Target, a PqqD family protein from Hyphomicrobiales: MDSAARIRQANNQVSCDLDEETVILHLENSLYYGTDRVGACIWEALRRPARIDDICAAVMERFEVDEDRCRADVAKFLDRLRAAGLLDVIA

Starting antibody Fv: VH: QVQLQESGPGLVKPSETLSLTCAVSGYSGSIIFLGGWIRQPPGKGLEWIGSILGISITTYNPSLKSRVTISVDTSKNQFSLKLSSVTAADTAVYYCAGISLSSFSLKNWGQGTLVTVSS VL: QSVLTQPPSVSAAPGQKVTISCSGSSSLTDKDGVSWYQQLPGTAPKRLIYDNYLRSSGIPDRFSGSKSGTSATLGITGLQTGDEADYYCGTSDSSDIIVFGGGTKLEIK

Structure prediction before any mutation:
Amino acid sequence: MDSAARIRQANNQVSCDLDEETVILHLENSLYYGTDRVGACIWEALRRPARIDDICAAVMERFEVDEDRCRADVAKFLDRLRAAGLLDVIA
Amino acid sequence: QVQLQESGPGLVKPSETLSLTCAVSGYSGSIIFLGGWIRQPPGKGLEWIGSILGISITTYNPSLKSRVTISVDTSKNQFSLKLSSVTAADTAVYYCAGISLSSFSLKNWGQGTLVTVSS
Amino acid sequence: QSVLTQPPSVSAAPGQKVTISCSGSSSLTDKDGVSWYQQLPGTAPKRLIYDNYLRSSGIPDRFSGSKSGTSATLGITGLQTGDEADYYCGTSDSSDIIVFGGGTKLEIK
Repeated sequence: MDSAARIRQANNQVSCDLDEETVILHLENSLYYGTDRVGACIWEALRRPARIDDICAAVMERFEVDEDRCRADVAKFLDRLRAAGLLDVIA
Repeated sequence: QVQLQESGPGLVKPSETLSLTCAVSGYSGSIIFLGGWIRQPPGKGLEWIGSILGISITTYNPSLKSRVTISVDTSKNQFSLKLSSVTAADTAVYYCAGISLSSFSLKNWGQGTLVTVSS
Repeated sequence: QSVLTQPPSVSAAPGQKVTISCSGSSSLTDKDGVSWYQQLPGTAPKRLIYDNYLRSSGIPDRFSGSKSGTSATLGITGLQTGDEADYYCGTSDSSDIIVFGGGTKLEIK
């Protein structure tokens, strides 16, 4: 994904937080998706359009993780969100 | 808070189909996370059987793929395992588990149910 | 063939520390982080660690994880008799296939 791209939560879902984790309901397929605390942090950062660098900064403020691993983990989770239809990419 | 419970017959005859259901429940009702099935023969290690990653998206252990079907019933908050043509080698404790979308790890496990394949 | 290798057993005295190793190939361990599961006798596995380092909710900080190259390590300090269990590492590969190590029995002497 281009580092300049802005990305956000798709509109076709609702979500709630449970003990620093997030549960996401996809409104069209009725499937629930769960995350860990890091995934919940990434998901929260996507409430408004964000770049990958902004998401990584948010994760690194809350978790003890080096930048290279953070970027890899964020990119992986974003790919999974997109495959699940939970992500909008804004040019 | 999410609870998973396996159910199904504890005894299955050779050549028949093993069929298990995982019921998922939680604080605001029942919620299905991305789910998976894992088995453990008595005294042995864990073997992943397969995962459901979307309504029509499944991934199976290649060694079992020809015999396994995993499906979801969102109206009942359940997902199921069918393993066909069983033999004594399929005797194991069967676990269902929730899969984290972010880490792809097995964050919530059921209690497990022993299935014995015997004539 | 995707394999995660763990020692079959480790032992230590109460109050001491132990490490458990988990080795795999780069193609297996480089995509997803390594997770660790504790299985107490007669019970279901419980996730301790995910993404190499992060503790699951409610897991005390005497459990820790690390990864160097293709090798991951679970560390347990302040060992208690209740820590006697089987420990499994796990990860997923590029095809979303989940692989477990063979398990390590921790004996508390």

The site spans a strand running from Ser30 to Gly34, the neighboring Asp36, and a helical face carrying Lys76, Phe77 and Arg80. Antibody residues are marked HC (heavy chain) or LC (light chain) and numbered sequentially along each chain; unmarked residues belong to the target. Every structure and binding outcome here is a computer prediction, not a measurement. Each variant is built on the incumbent, the best design so far.

## Variant 1

HC L101K + LC Y50D + LC Y53F probably binds more loosely than the starting design. The model cannot place it reliably. HC Leu101 normally lies against Tyr33, Phe77 and Arg80, a likely poor setting for lysine, while LC Asp50 would put an acid near Asp36.

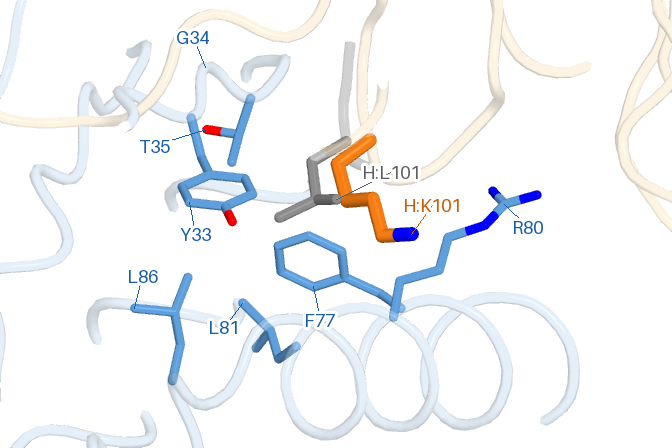
HC L101K laid onto the earlier pose near Tyr33, Phe77 and Arg80, with the old side chain gray, the new one orange and target residues blue. The close-ups each come from a single predicted structure, whose polar contacts are dashed; a bond that most other predictions lack is treated as absent in the text.

## Variant 2

With HC S102T + LC Y53T, predicted binding suffers, and the pose is uncertain. HC Ser102 hydrogen-bonds to the Asp36 backbone beside Phe77, where an extra methyl may not fit. LC Tyr53 has no stable contact to lose, though it cannot be ruled out.

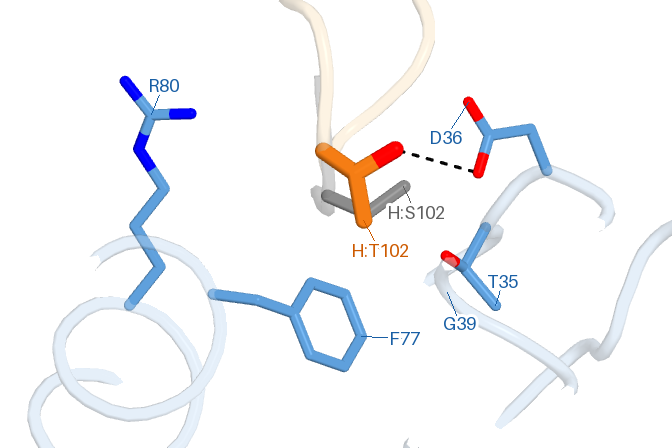
HC S102T near Asp36 and Phe77.

## Variant 3

For predicted binding, HC I55L + LC K31D is strongly beneficial. HC residue 55 moves from Asn29 to Leu31. LC Lys31 sits near the likewise positive Arg80, whereas LC Asp31 makes a backbone hydrogen bond to Arg69. Relieved repulsion plausibly contributes, as may a new backbone pairing of HC Ile32 with Ser30. This becomes the incumbent.

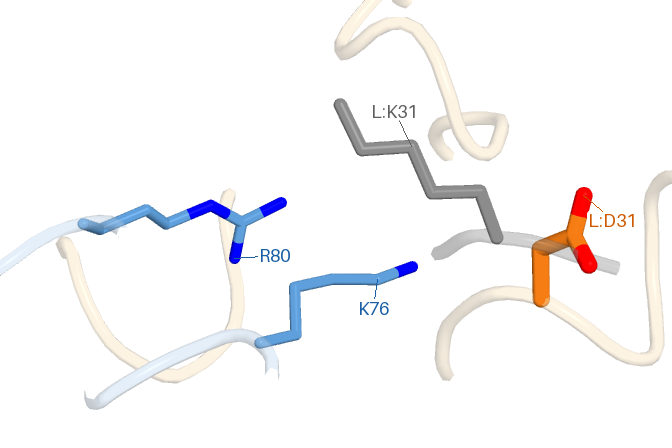
LC K31D with Lys76 and Arg80.

## Variant 4

HC L53F + LC L54Y + LC S94A seems to diminish modeled affinity sharply. HC Phe53 trades a backbone hydrogen bond to Tyr33 for contact with Tyr33, Ala83 and Ala84. LC Tyr54 adds Val38 to its Phe63 contact, and LC Ala94 gives up a faint touch on Lys76. The larger rings may displace neighbors, since HC Ile32 loses its Ser30 pairing.

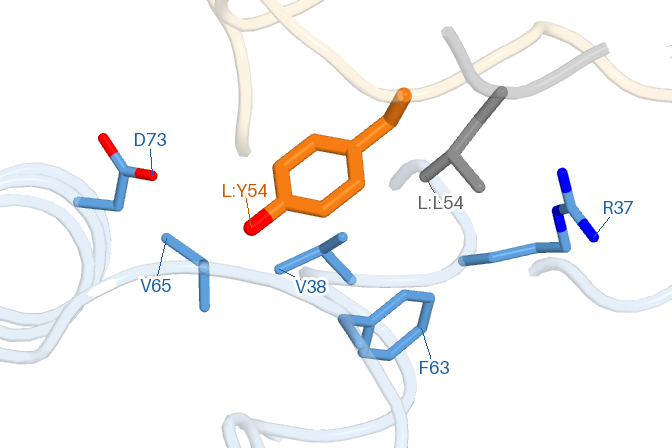
LC L54Y near Val38 and Phe63.

## Variant 5

Modeling suggests that, with HC I32T + LC R55K + LC D96M, the binder loses much affinity. LC Met96 cannot keep the aspartate's salt bridge to Arg80, and HC Thr32 drops the backbone pairing with Ser30; either could be costly. LC Lys55 preserves the backbone hydrogen bond to Arg37.

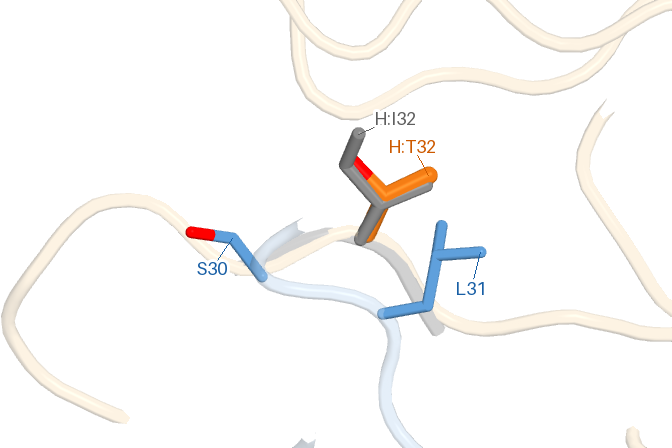
HC I32T beside Ser30 and Leu31.

## Variant 6

The binder bearing HC S30N is predicted to perform like the incumbent. A glancing contact with Ser30 becomes a backbone hydrogen bond, while HC Ser100 leaves Thr35. The replacement is not kept.

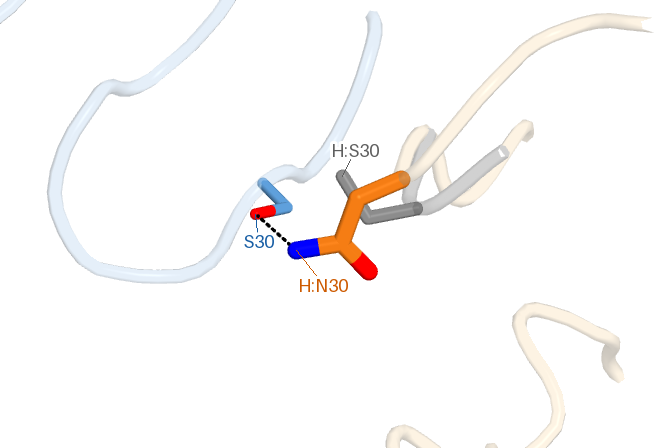
HC S30N beside the target's Ser30.

## Variant 7

HC S30L is probably far looser than the incumbent. The leucine reaches Tyr32, and the loop shifts along the strand: HC Ile31 takes over Leu31, and HC Ile32 loses both Leu31 and its Ser30 pairing. A bulky nonpolar group here apparently disturbs the loop as asparagine does not.

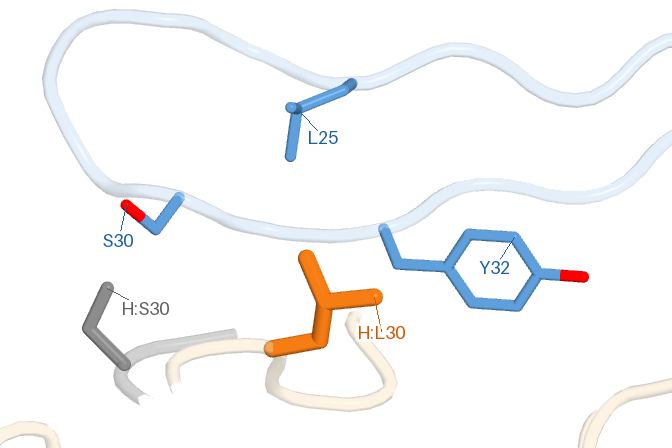
HC S30L near Ser30 and Tyr32, with the old binder laid onto the new pose.

## Variant 8

With HC G54E + LC R55A, predicted binding suffers badly, and no dependable pose emerges. HC Gly54 skims Leu31 and Tyr33, perhaps leaving no room for glutamate. LC Arg55 bonds to Arg37 through its backbone, which alanine could in principle also do.

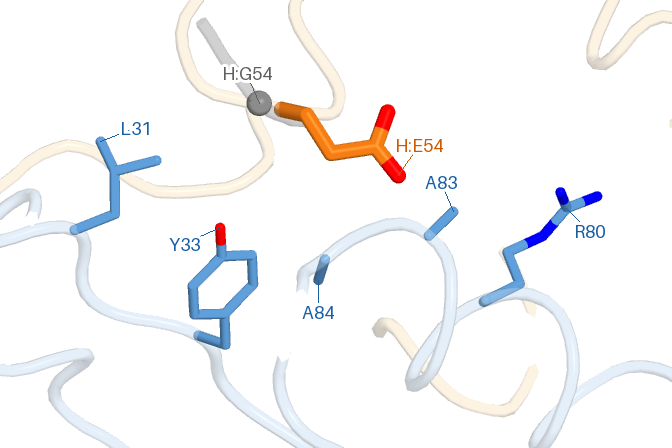
HC G54E near Leu31 and Tyr33.

## Variant 9

For predicted binding, HC F33S is strongly detrimental. The ring's contact with Tyr32 gives way to hydrogen bonds with that residue's backbone and contact with Tyr33. The loop slides again, taking HC Ile32 off Ser30 and Leu31. These contacts do not clearly explain so large a loss.

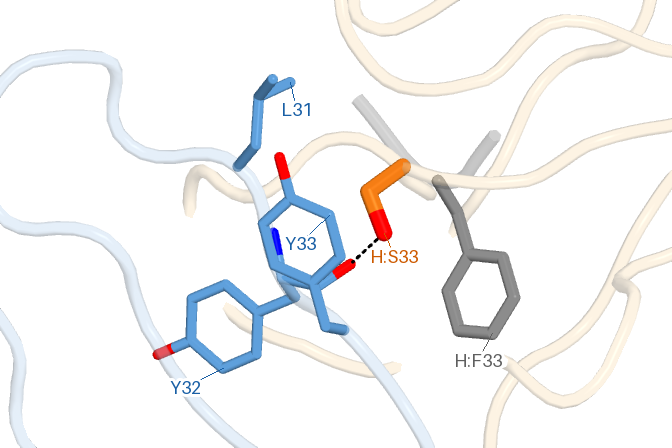
HC F33S near Tyr32 and Tyr33, with the old binder laid onto the new pose.

## Variant 10

HC S102Q + HC K107Q seems to diminish modeled affinity greatly, leaving the pose unresolved. Glutamine may be too long for the niche where HC Ser102 bonds to the backbones of Asp36 and Gly39. Neutralizing HC Lys107 also forfeits its salt bridges to Glu21 and Asp36.

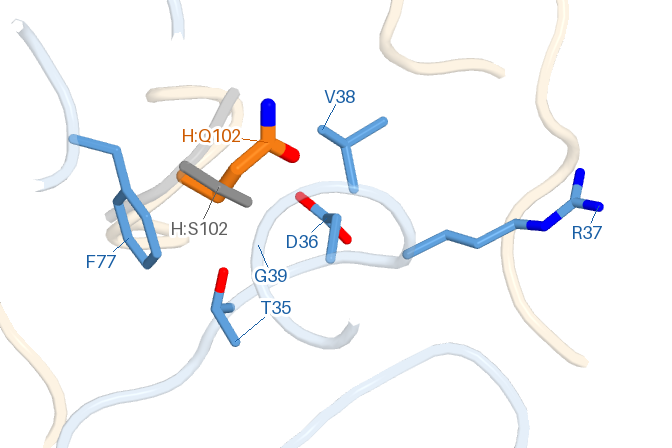
HC S102Q near Asp36, Gly39 and Phe77.

## Variant 11

Modeling suggests that, with LC G33R + LC Y50I + LC D51Y, the binder gains affinity. Where glycine only brushes Arg69, LC Arg33 lies along it and forms a salt bridge with Asp73. LC Tyr51 covers Val38 and Asp73, a surface the aspartate hardly reaches. LC Ile50 stays against Asp36 but loses the tyrosine's hydrogen bonds to Arg37. All three replacements carry forward.

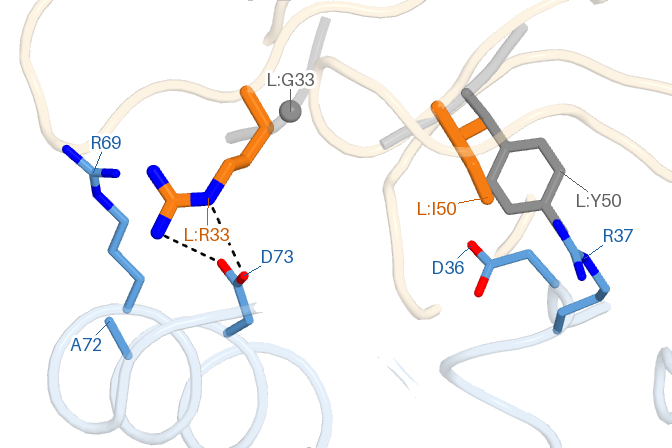
LC Y50I and LC G33R near Asp36, Arg37, Arg69 and Asp73.

## Variant 12

The binder bearing HC S30N, now in the new background, is predicted to perform like the incumbent. Serine has no lasting contact here and asparagine only grazes Ser30. Serine stays.

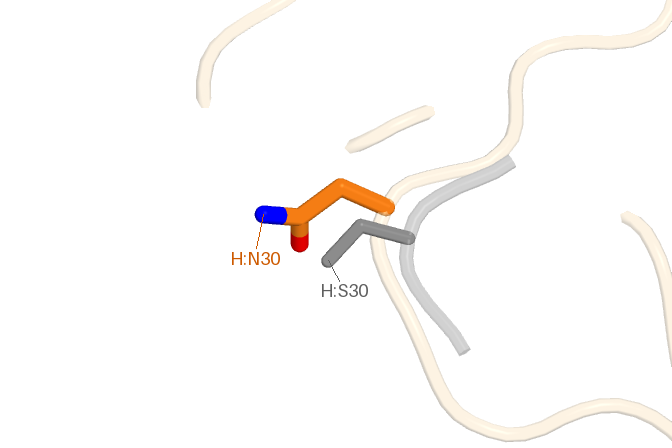
HC S30N, with no target residue close enough to draw.

## Variant 13

HC I99L + HC S103G is probably much looser than the incumbent, and its pose cannot be trusted. HC Ile99 only skims Gly34, but HC Ser103 holds Asp36 through both backbone and side chain. Glycine removes the hydroxyl and may loosen the loop, though the leucine could also contribute.

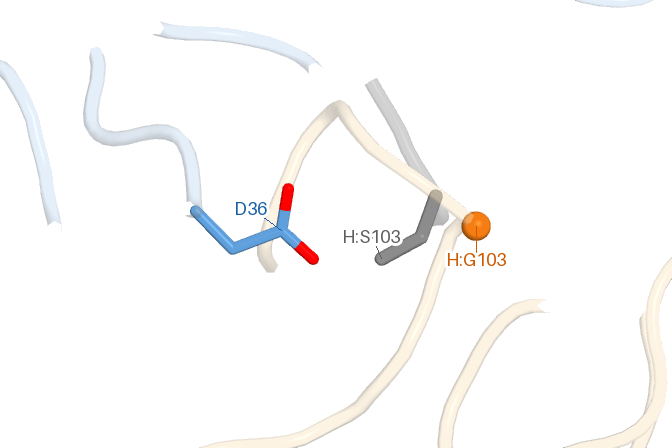
HC S103G beside Asp36.

## Variant 14

With LC R33G, predicted binding suffers heavily. This reversion removes the Asp73 salt bridge and most contact with Arg69. New salt bridges from LC Asp31 and LC Asp32 to the Lys76 and Arg80 patch do not compensate. Tested alone, the arginine emerges as a major contributor in this background.

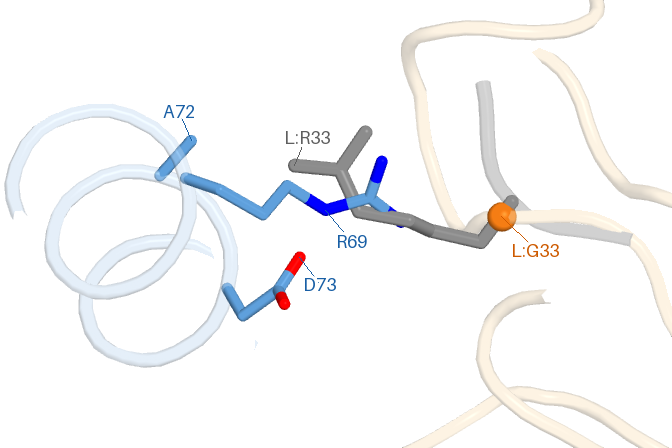
LC R33G near Arg69 and Asp73.

## Variant 15

For predicted binding, HC F33Y + HC L55Q + HC S102E is very detrimental. HC Glu102 touches more of the target than serine does, but brings a negative charge close to Asp36, a plausible penalty. HC Tyr33 shifts from Val23 and Gly34 toward Leu31, Tyr33 and Ala84, while HC Gln55 remains against Leu31.

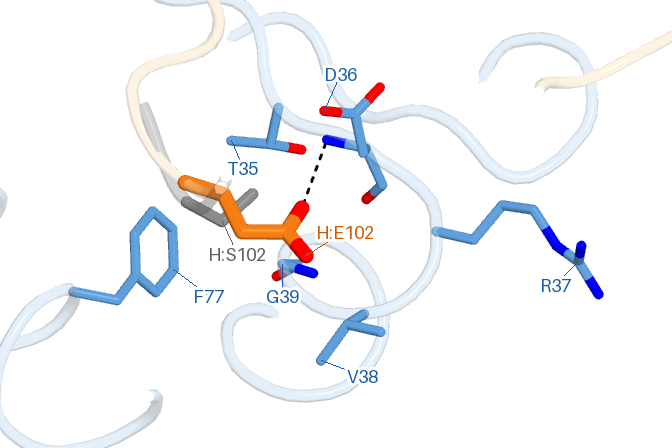
HC S102E near Asp36, Gly39 and Phe77.

## Variant 16

LC L54D seems to diminish modeled affinity. The aspartate gains a salt bridge with Arg37 and still meets Phe63, but LC Arg55 loses its backbone bond to Arg37. Leucine's nonpolar surface probably suits Phe63 better than a charge does.

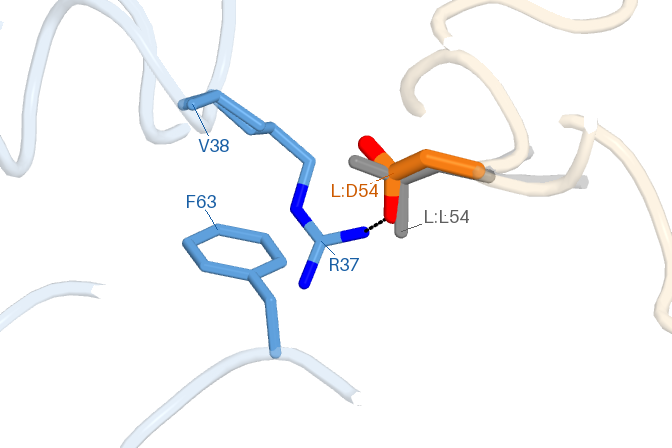
LC L54D near Arg37 and Phe63.

## Variant 17

Modeling suggests that, with HC F33G, the binder gains affinity. The ring's contacts with Val23, Tyr32 and Gly34 vanish, and glycine takes over from HC Ile32 in pairing with the Tyr32 backbone. HC Val2, HC Val24 and HC Ser30 gather around Tyr32. Serine makes a similar pairing yet fares poorly, so glycine's flexibility or lack of a side chain may be what counts. This becomes the incumbent.

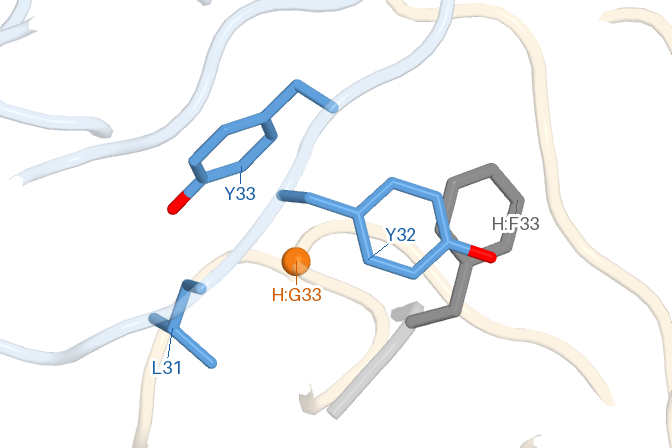
HC F33G near Tyr32, with the old binder laid onto the new pose.

## Variant 18

The binder bearing HC L101Y + HC S103T is predicted to underperform the incumbent by a wide margin. HC Tyr101 reaches Ala84 and bonds to the Arg80 backbone, but loses the leucine's contact with Phe77. HC Thr103 keeps a side-chain bond to Asp36 and loses the backbone one. Either larger residue may fit this snug region poorly.

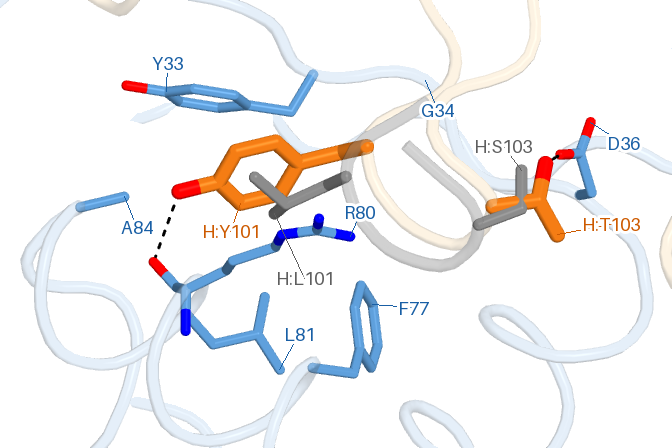
HC L101Y and HC S103T near Asp36, Phe77, Arg80 and Ala84.

## Resulting design

The best design is variant 17: VH: QVQLQESGPGLVKPSETLSLTCAVSGYSGSIIGLGGWIRQPPGKGLEWIGSILGLSITTYNPSLKSRVTISVDTSKNQFSLKLSSVTAADTAVYYCAGISLSSFSLKNWGQGTLVTVSS VL: QSVLTQPPSVSAAPGQKVTISCSGSSSLTDDDRVSWYQQLPGTAPKRLIIYNYLRSSGIPDRFSGSKSGTSATLGITGLQTGDEADYYCGTSDSSDIIVFGGGTKLEIK

It carries HC F33G + HC I55L + LC K31D + LC G33R + LC Y50I + LC D51Y. Its modeled interface is confident, and it is predicted to bind far better than the starting design.

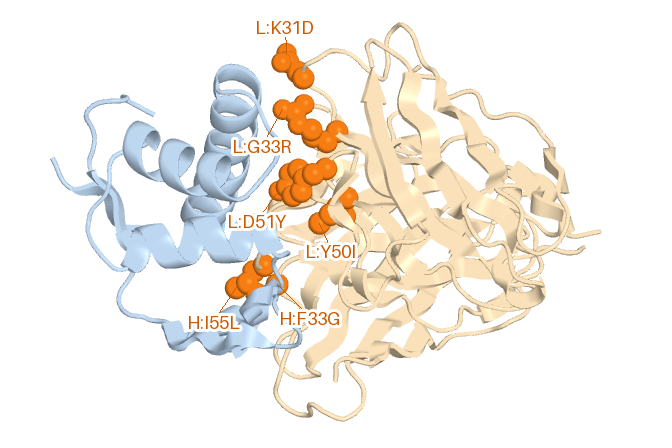
The final complex, target pale blue and binder pale orange, with side chains that differ from the start as orange spheres.

## What the target wants

The predictions favor a compact HC CDR3, with HC Leu101 against Tyr33, Phe77 and Leu81, and small hydroxyl side chains at HC 102 and 103 bonding to Asp36. Every variant altering these positions fares worse, though always alongside other replacements. Along the strand, they favor backbone pairing with Ser30 and Tyr32, glycine at HC 33, serine or asparagine at HC 30, and leucine at HC 55 against Leu31.

Charges are best matched locally: LC Arg33 with Asp73, HC Lys107 with Glu21, LC Asp31 with Arg69, and LC Asp96 with Arg80. LC Tyr51 and LC Leu54 supply uncharged surface for Val38 and Phe63. The predictions argue against acids beside Asp36 or at LC 54, lysine near Arg80, serine at HC 33, and added bulk at HC 101 to 103, even when it creates new contacts.